Researcher: The target is a phasin domain-containing protein from Alphaproteobacteria. Its site is a largely helical, hydrophobic surface, met by a two-helix minibinder of 64 residues.

Target sequence: MADPIYQVPNEVRDFAEKSVEQARKAFEGFAGAAHKALHSSSDLPLVPSEAKDMGAKAFSYAEANVNAAFDLAQKLVHAKDPQEVFQLQSEFVKTQLNSIQEQTKELGAAFQRVTTKKT

Starting binder: NSEKEMVRRIFELLEDAIDVNMELYLEVAANDEGARELVEIAIDIQEDPQEALEEIQEEIEEEI

Modeller: All structures and binding outcomes here are computational estimates, and none has been measured. Each trial mutates the best design so far and is compared with it.

Researcher: Binder Tyr25 hydrogen-bonds to target Asn65 and Gln103 and rests against Ile100. Does Tyr25Phe bring stronger predicted binding than the starting design?

Modeller: No, predicted binding weakens, so tyrosine stays. Phenylalanine keeps the contact with target Ile100 but lacks the hydroxyl for those hydrogen bonds, and binder Asp32 loses target Thr104. Either loss may contribute in this design.

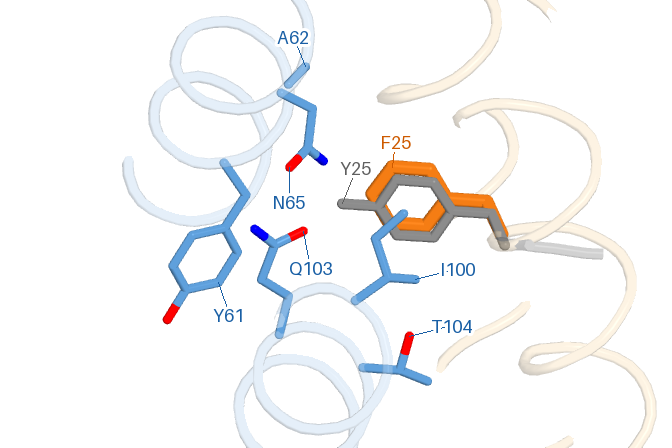
Tyr25Phe, with the old side chain gray, the new one orange, and target residues including Asn65, Ile100 and Gln103 blue. Only one of the repeated predictions is pictured each time, with dashes for its possible hydrogen bonds; only those that persist from model to model count as bonds in the text.

Researcher: Further along the first helix, binder Val28 touches target Ile100, Gln101 and Thr104. Would Val28Gln bind better or worse?

Modeller: Better, by prediction, and it is carried forward. Glutamine keeps only target Thr104, while binder Leu38 gains target Tyr61. The contacts don't readily explain the gain, though glutamine's greater helix propensity might help.

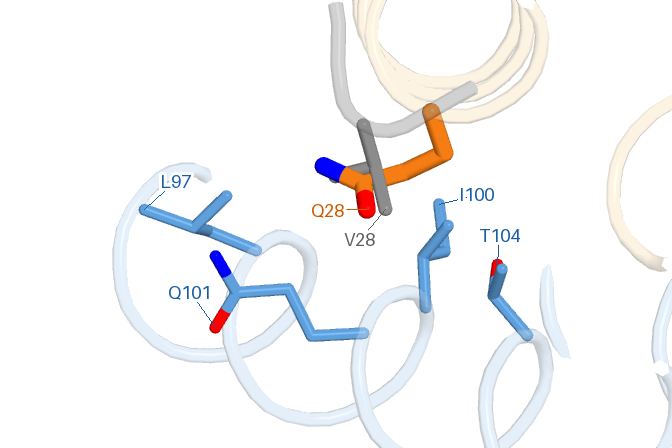
Val28Gln beside target Leu97, Ile100, Gln101 and Thr104.

Researcher: Binder Phe11, in the first helix, lies against target Ser19 and Val20. How does binding shift, if at all, with Phe11Leu?

Modeller: The prediction shifts downward, and phenylalanine remains. Leucine makes no steady target contact, probably because it cannot reach as far as the aromatic ring.

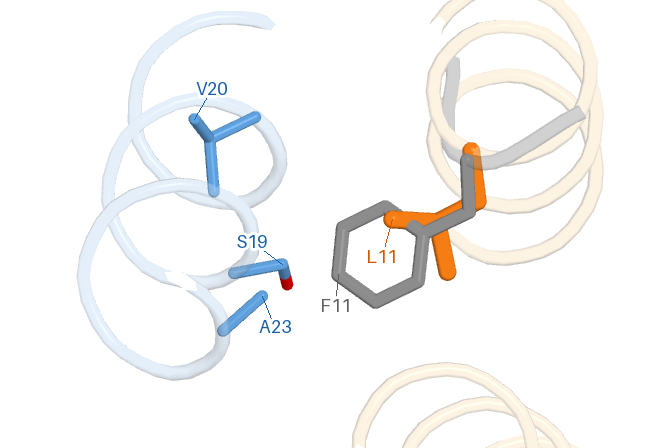
Phe11Leu with target Ser19, Val20 and Ala23.

Researcher: In the same helix, binder Asn21 hydrogen-bonds to target Gln96 and the backbone of target Asn65. Is Asn21Met favourable?

Modeller: No, it is predicted to be strongly unfavourable, and is dropped. Methionine touches target Asn65, Phe92, Gln96 and Ile100, but the hydrogen bonds vanish. Nonpolar contact seems a poor substitute for an amide that satisfies these polar partners.

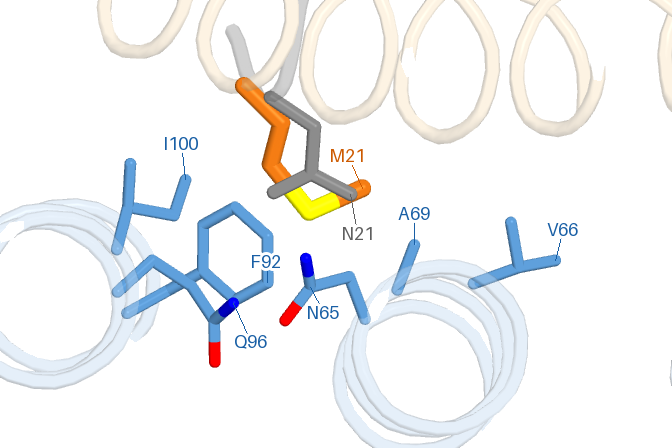
Asn21Met among target Asn65, Phe92, Gln96 and Ile100.

Researcher: Near the binder's amino terminus, Glu3 touches target Val12 and Phe15. Glu3Arg: good idea or bad idea?

Modeller: Neither, really. Modelled binding holds steady, so glutamate stays. Arginine keeps those contacts and adds a salt bridge to target Glu11, which may be worth little where water competes for the charges.

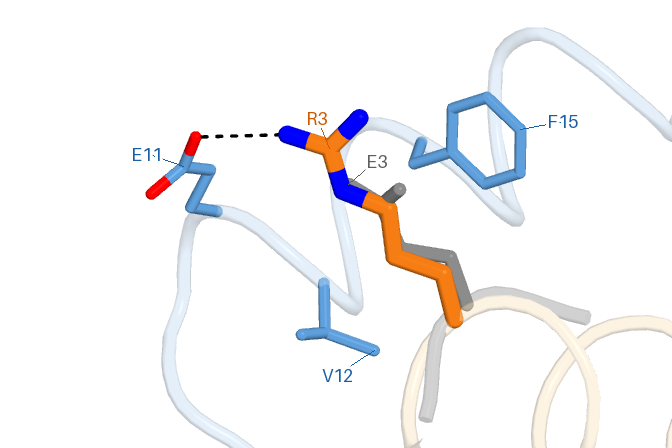
Glu3Arg near target Glu11, Val12 and Phe15.

Researcher: Binder Ile10, in the first helix, nestles against target Ile5, Leu76 and Val77. Does Ile10Asp strengthen binding?

Modeller: No, predicted binding weakens greatly, and isoleucine is retained. The variant cannot be placed reliably on the target, so its contacts are unknown. Burying a short, charged side chain in this hydrophobic patch is probably costly.

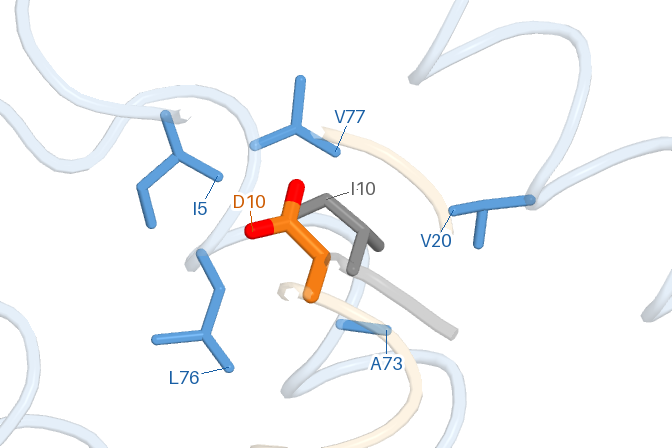
Ile10Asp laid onto the earlier design's pose, with target Ile5, Leu76 and Val77.

Researcher: Back at binder Glu3, beside target Val12 and Phe15, would Glu3Asp bind better or worse?

Modeller: Neither; the prediction is about the same, and it isn't kept. The shorter aspartate reaches only target Phe15, suggesting that touching Val12 from here matters little.

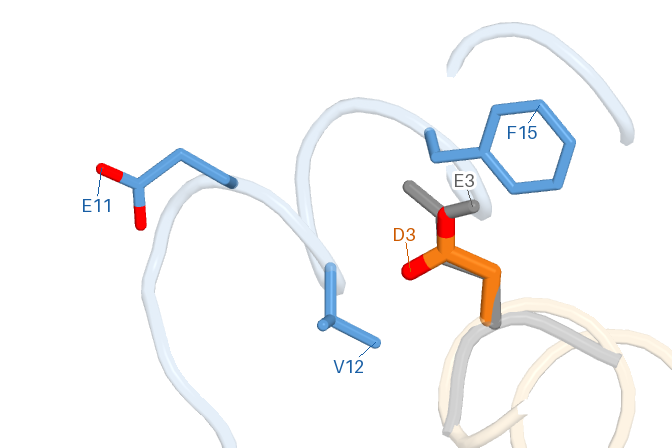
Glu3Asp near target Glu11, Val12 and Phe15.

Researcher: How does binding shift with Glu3Tyr, which replaces that same glutamate with an aromatic residue?

Modeller: Computed binding doesn't shift, so glutamate remains. Tyrosine also touches target Val12 and Phe15. With acidic, basic and aromatic residues faring alike, this position appears tolerant.

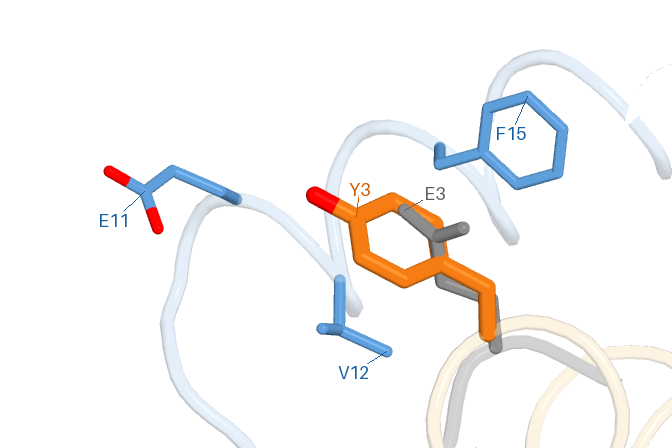
Glu3Tyr near target Glu11, Val12 and Phe15.

Researcher: In the second helix, binder Pro49 touches target Phe27. Is Pro49Ala favourable?

Modeller: Yes, strongly favourable in the prediction, and it joins the best design so far. Alanine still touches target Phe27. Elsewhere, binder Phe11 gains target Ala23, binder Asn21 gains target Ile100, and binder Tyr25 regains its hydrogen bond to target Gln103, though binder Met6 and Val7 lose some contacts. Proline lacks the backbone amide hydrogen that helices use, so replacing it plausibly lets the helix settle better.

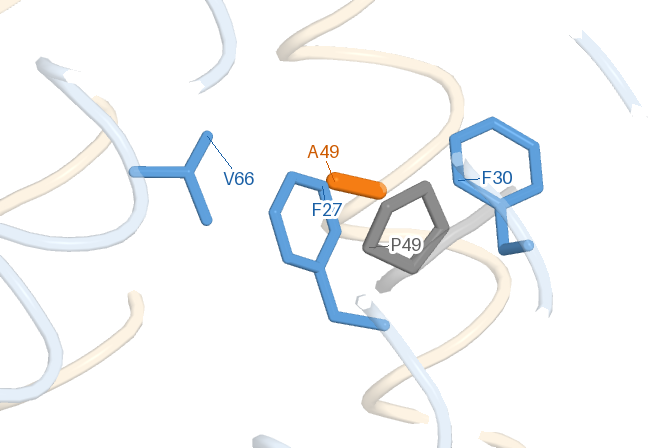
Pro49Ala beside target Phe27, Phe30 and Val66.

Researcher: Binder Ala52, in the second helix, has no steady target contact, while terminal Ile64 touches target Phe15. Ala52Ile with Ile64Leu: good idea or bad idea?

Modeller: Good idea; predicted affinity rises, and both are carried forward. Binder Ile52 reaches target Ala26, Phe27 and Phe30, binder Ile45 gains those same aromatic rings, and binder Leu64 keeps target Phe15. Filling hydrophobic space is a plausible reason, but this trial cannot credit either mutation alone.

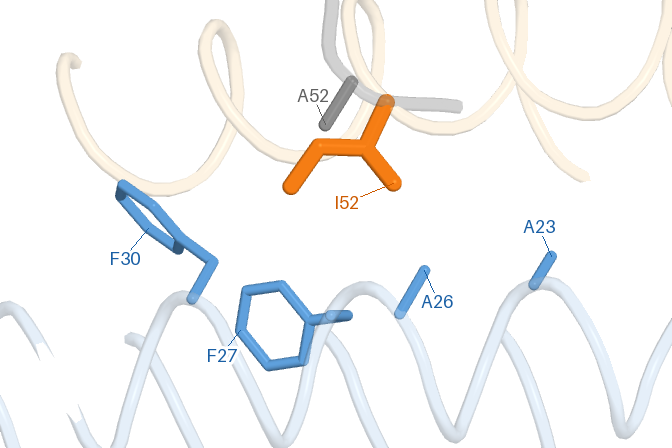
Ala52Ile with target Ala23, Ala26, Phe27 and Phe30.

Researcher: Early in the second helix, binder Ala35 only grazes target Thr104 and Gly108. Does Ala35Ile bring stronger binding?

Modeller: No; predicted binding matches the best design so far, which keeps alanine. Isoleucine rests against target Thr104 and Leu107, but extra contact here apparently adds little.

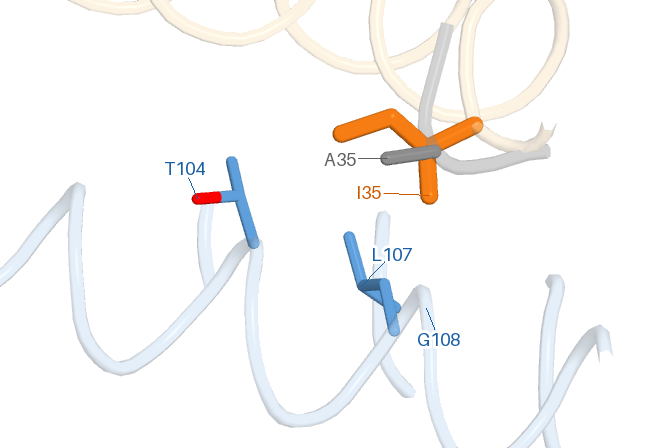
Ala35Ile beside target Thr104, Leu107 and Gly108.

Researcher: Binder Leu13, in the first helix, touches target Leu76. Would Leu13Arg bind better or worse?

Modeller: About the same, as modelled, so leucine stays. Arginine keeps target Leu76, forms a salt bridge with target Asp3 and hydrogen-bonds to target Gln89. The cost of stripping water from these groups may cancel the benefit.

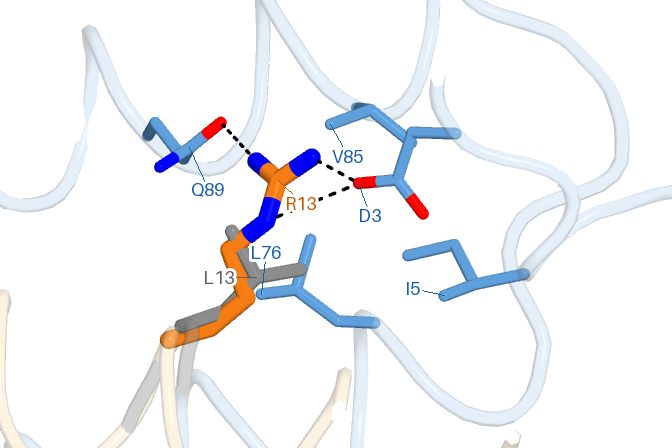
Leu13Arg with target Asp3, Leu76 and Gln89.

Researcher: Binder Ile45, in the second helix, sits among target Phe27, Phe30, Phe59 and Ala62. How does binding shift with Ile45Phe?

Modeller: It doesn't shift in the prediction, and isoleucine remains. The ring keeps those partners and adds target Ala31 and Glu63, but binder Ile52 loses target Phe27. The extra bulk may simply trade contacts with its neighbour.

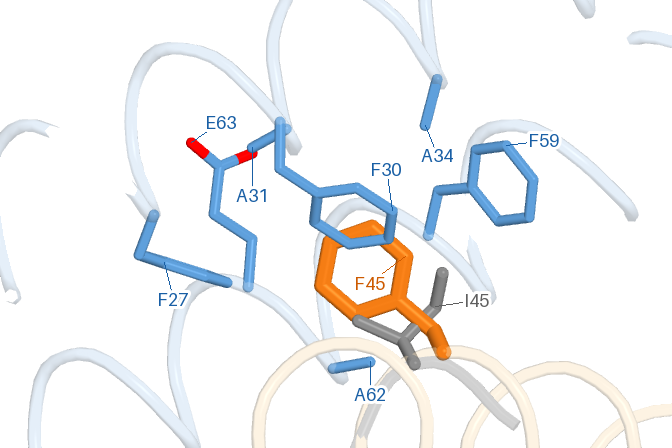
Ile45Phe among target Phe27, Phe30, Ala31, Phe59, Ala62 and Glu63.

Researcher: Binder Leu24, in the first helix, contacts target Gln96, Leu97 and Ile100. Binder Glu37, in the second, just brushes target Phe111. Is Leu24Asn with Glu37Lys favourable?

Modeller: No, the pair is predicted to be very unfavourable and is discarded. Neither new residue holds a steady target contact. Losing leucine's hydrophobic fit is a likely cause, but its effect cannot be separated from the charge reversal.

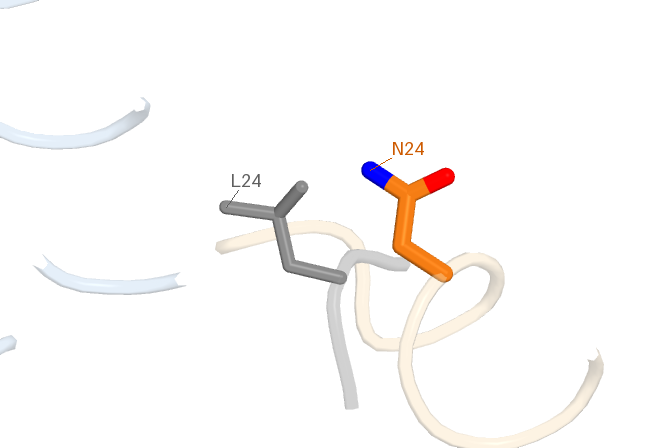
Leu24Asn, with the old binder laid onto the new pose and no target residue close enough to draw.

Researcher: Binder Asn21 hydrogen-bonds to target Asn65 and Gln96 and touches Ile100. Binder Ile56, in the second helix, meets target Gln22, Ala23 and Ala26. Asn21Gln with Ile56Thr: good idea or bad idea?

Modeller: Neither; expected binding holds steady, and the pair isn't kept. Glutamine preserves the hydrogen bonds and adds target Phe92, while threonine loses target Ala26. That fits a preference for an amide at binder position 21, although opposing effects could be cancelling.

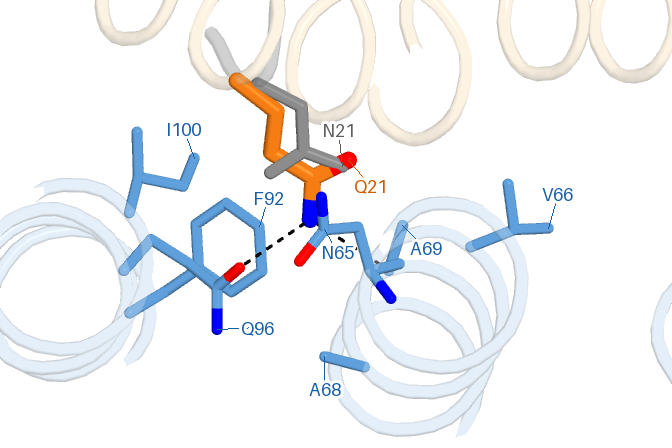
Asn21Gln with target Asn65, Phe92, Gln96 and Ile100.

Researcher: Binder Glu3 still touches target Val12 and Phe15, and binder Asn21 has the same partners. Does Glu3Lys with Asn21Gln strengthen binding?

Modeller: No; computed binding matches the best design so far, so neither is adopted. Lysine adds a salt bridge to target Glu11, and glutamine again bonds to target Gln96 and the Asn65 backbone. Either amide seems to serve, and the salt bridge again brings no evident gain.

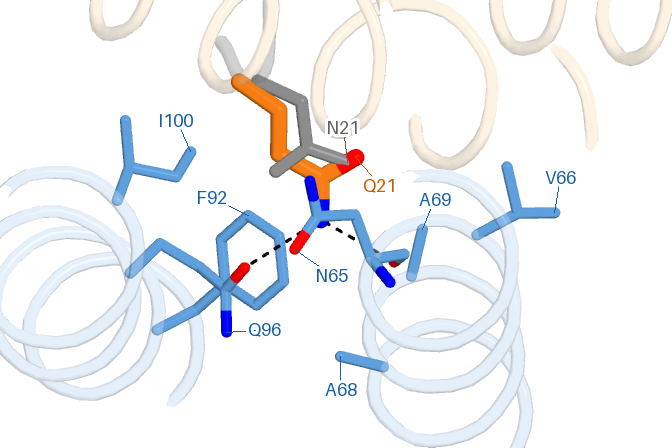
Asn21Gln in the variant with Glu3Lys, beside target Asn65, Phe92, Gln96 and Ile100.

Researcher: Binder Tyr25 hydrogen-bonds to target Asn65 and Gln103 and leans on Ile100. Would Tyr25Leu bind better or worse?

Modeller: Neither; the prediction is about the same, and tyrosine stays. Leucine keeps only target Ile100, as phenylalanine does, so those hydrogen bonds cannot be essential. The intervening mutations or leucine's different shape might account for the contrast; the contacts don't settle it.

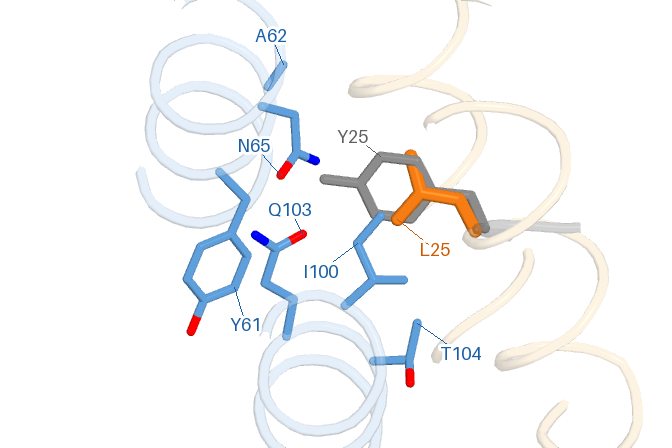
Tyr25Leu beside target Asn65, Ile100 and Gln103.

Researcher: Binder Ile52 contacts target Ala26, Phe27 and Phe30. How does binding shift with Ile52Val?

Modeller: Predicted binding doesn't shift, and isoleucine is retained. Valine keeps target Ala26 and Phe30 but loses Phe27, and binder Ile45 loses target Phe27 and Phe30. A smaller branched side chain apparently suffices.

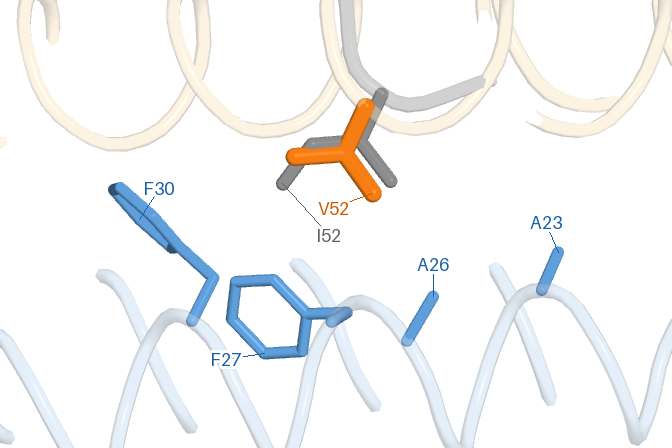
Ile52Val with target Ala23, Ala26, Phe27 and Phe30.

Researcher: Which design is best overall?

Modeller: The one carrying Val28Gln, Pro49Ala, Ala52Ile and Ile64Leu. It is predicted to bind far better than the start, with a confidently modelled interface.

Final binder: NSEKEMVRRIFELLEDAIDVNMELYLEQAANDEGARELVEIAIDIQEDAQEILEEIQEEIEEEL

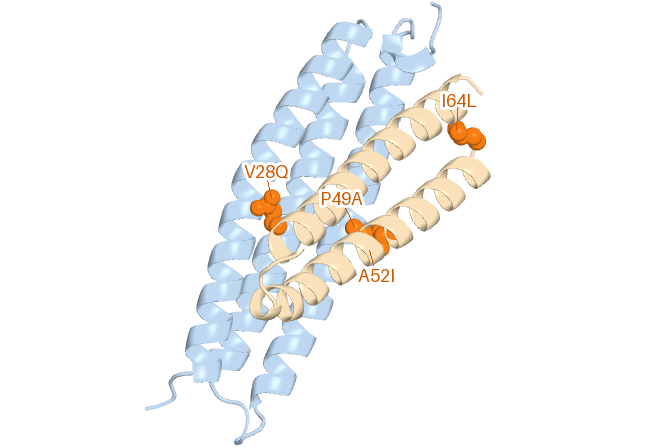
The whole final complex, with the target pale blue, the binder pale orange and side chains that differ from the start as orange spheres.

Researcher: What does this target want from a binder?

Modeller: The predictions favour a long hydrophobic face with a polar anchor. On the binder's first helix, that means Ile10 against target Leu76 and Val77, the large Phe11 against target Ser19 and Val20, and probably Leu24 against target Leu97 and Ile100. The anchor is an amide at binder position 21, bonding to target Gln96 and the Asn65 backbone. Binder position 25 accepts tyrosine or, in the improved design, leucine, and position 28 prefers glutamine to valine.

On the second helix, the predictions favour alanine over proline at 49, with hydrophobic residues at 45 and 52 facing target Phe27 and Phe30. They argue against aspartate at binder position 10, leucine at 11, methionine at 21, phenylalanine at 25, and Leu24Asn combined with Glu37Lys. Added salt bridges at 3 or 13 and extra bulk at 35 or 45 bring no predicted gain.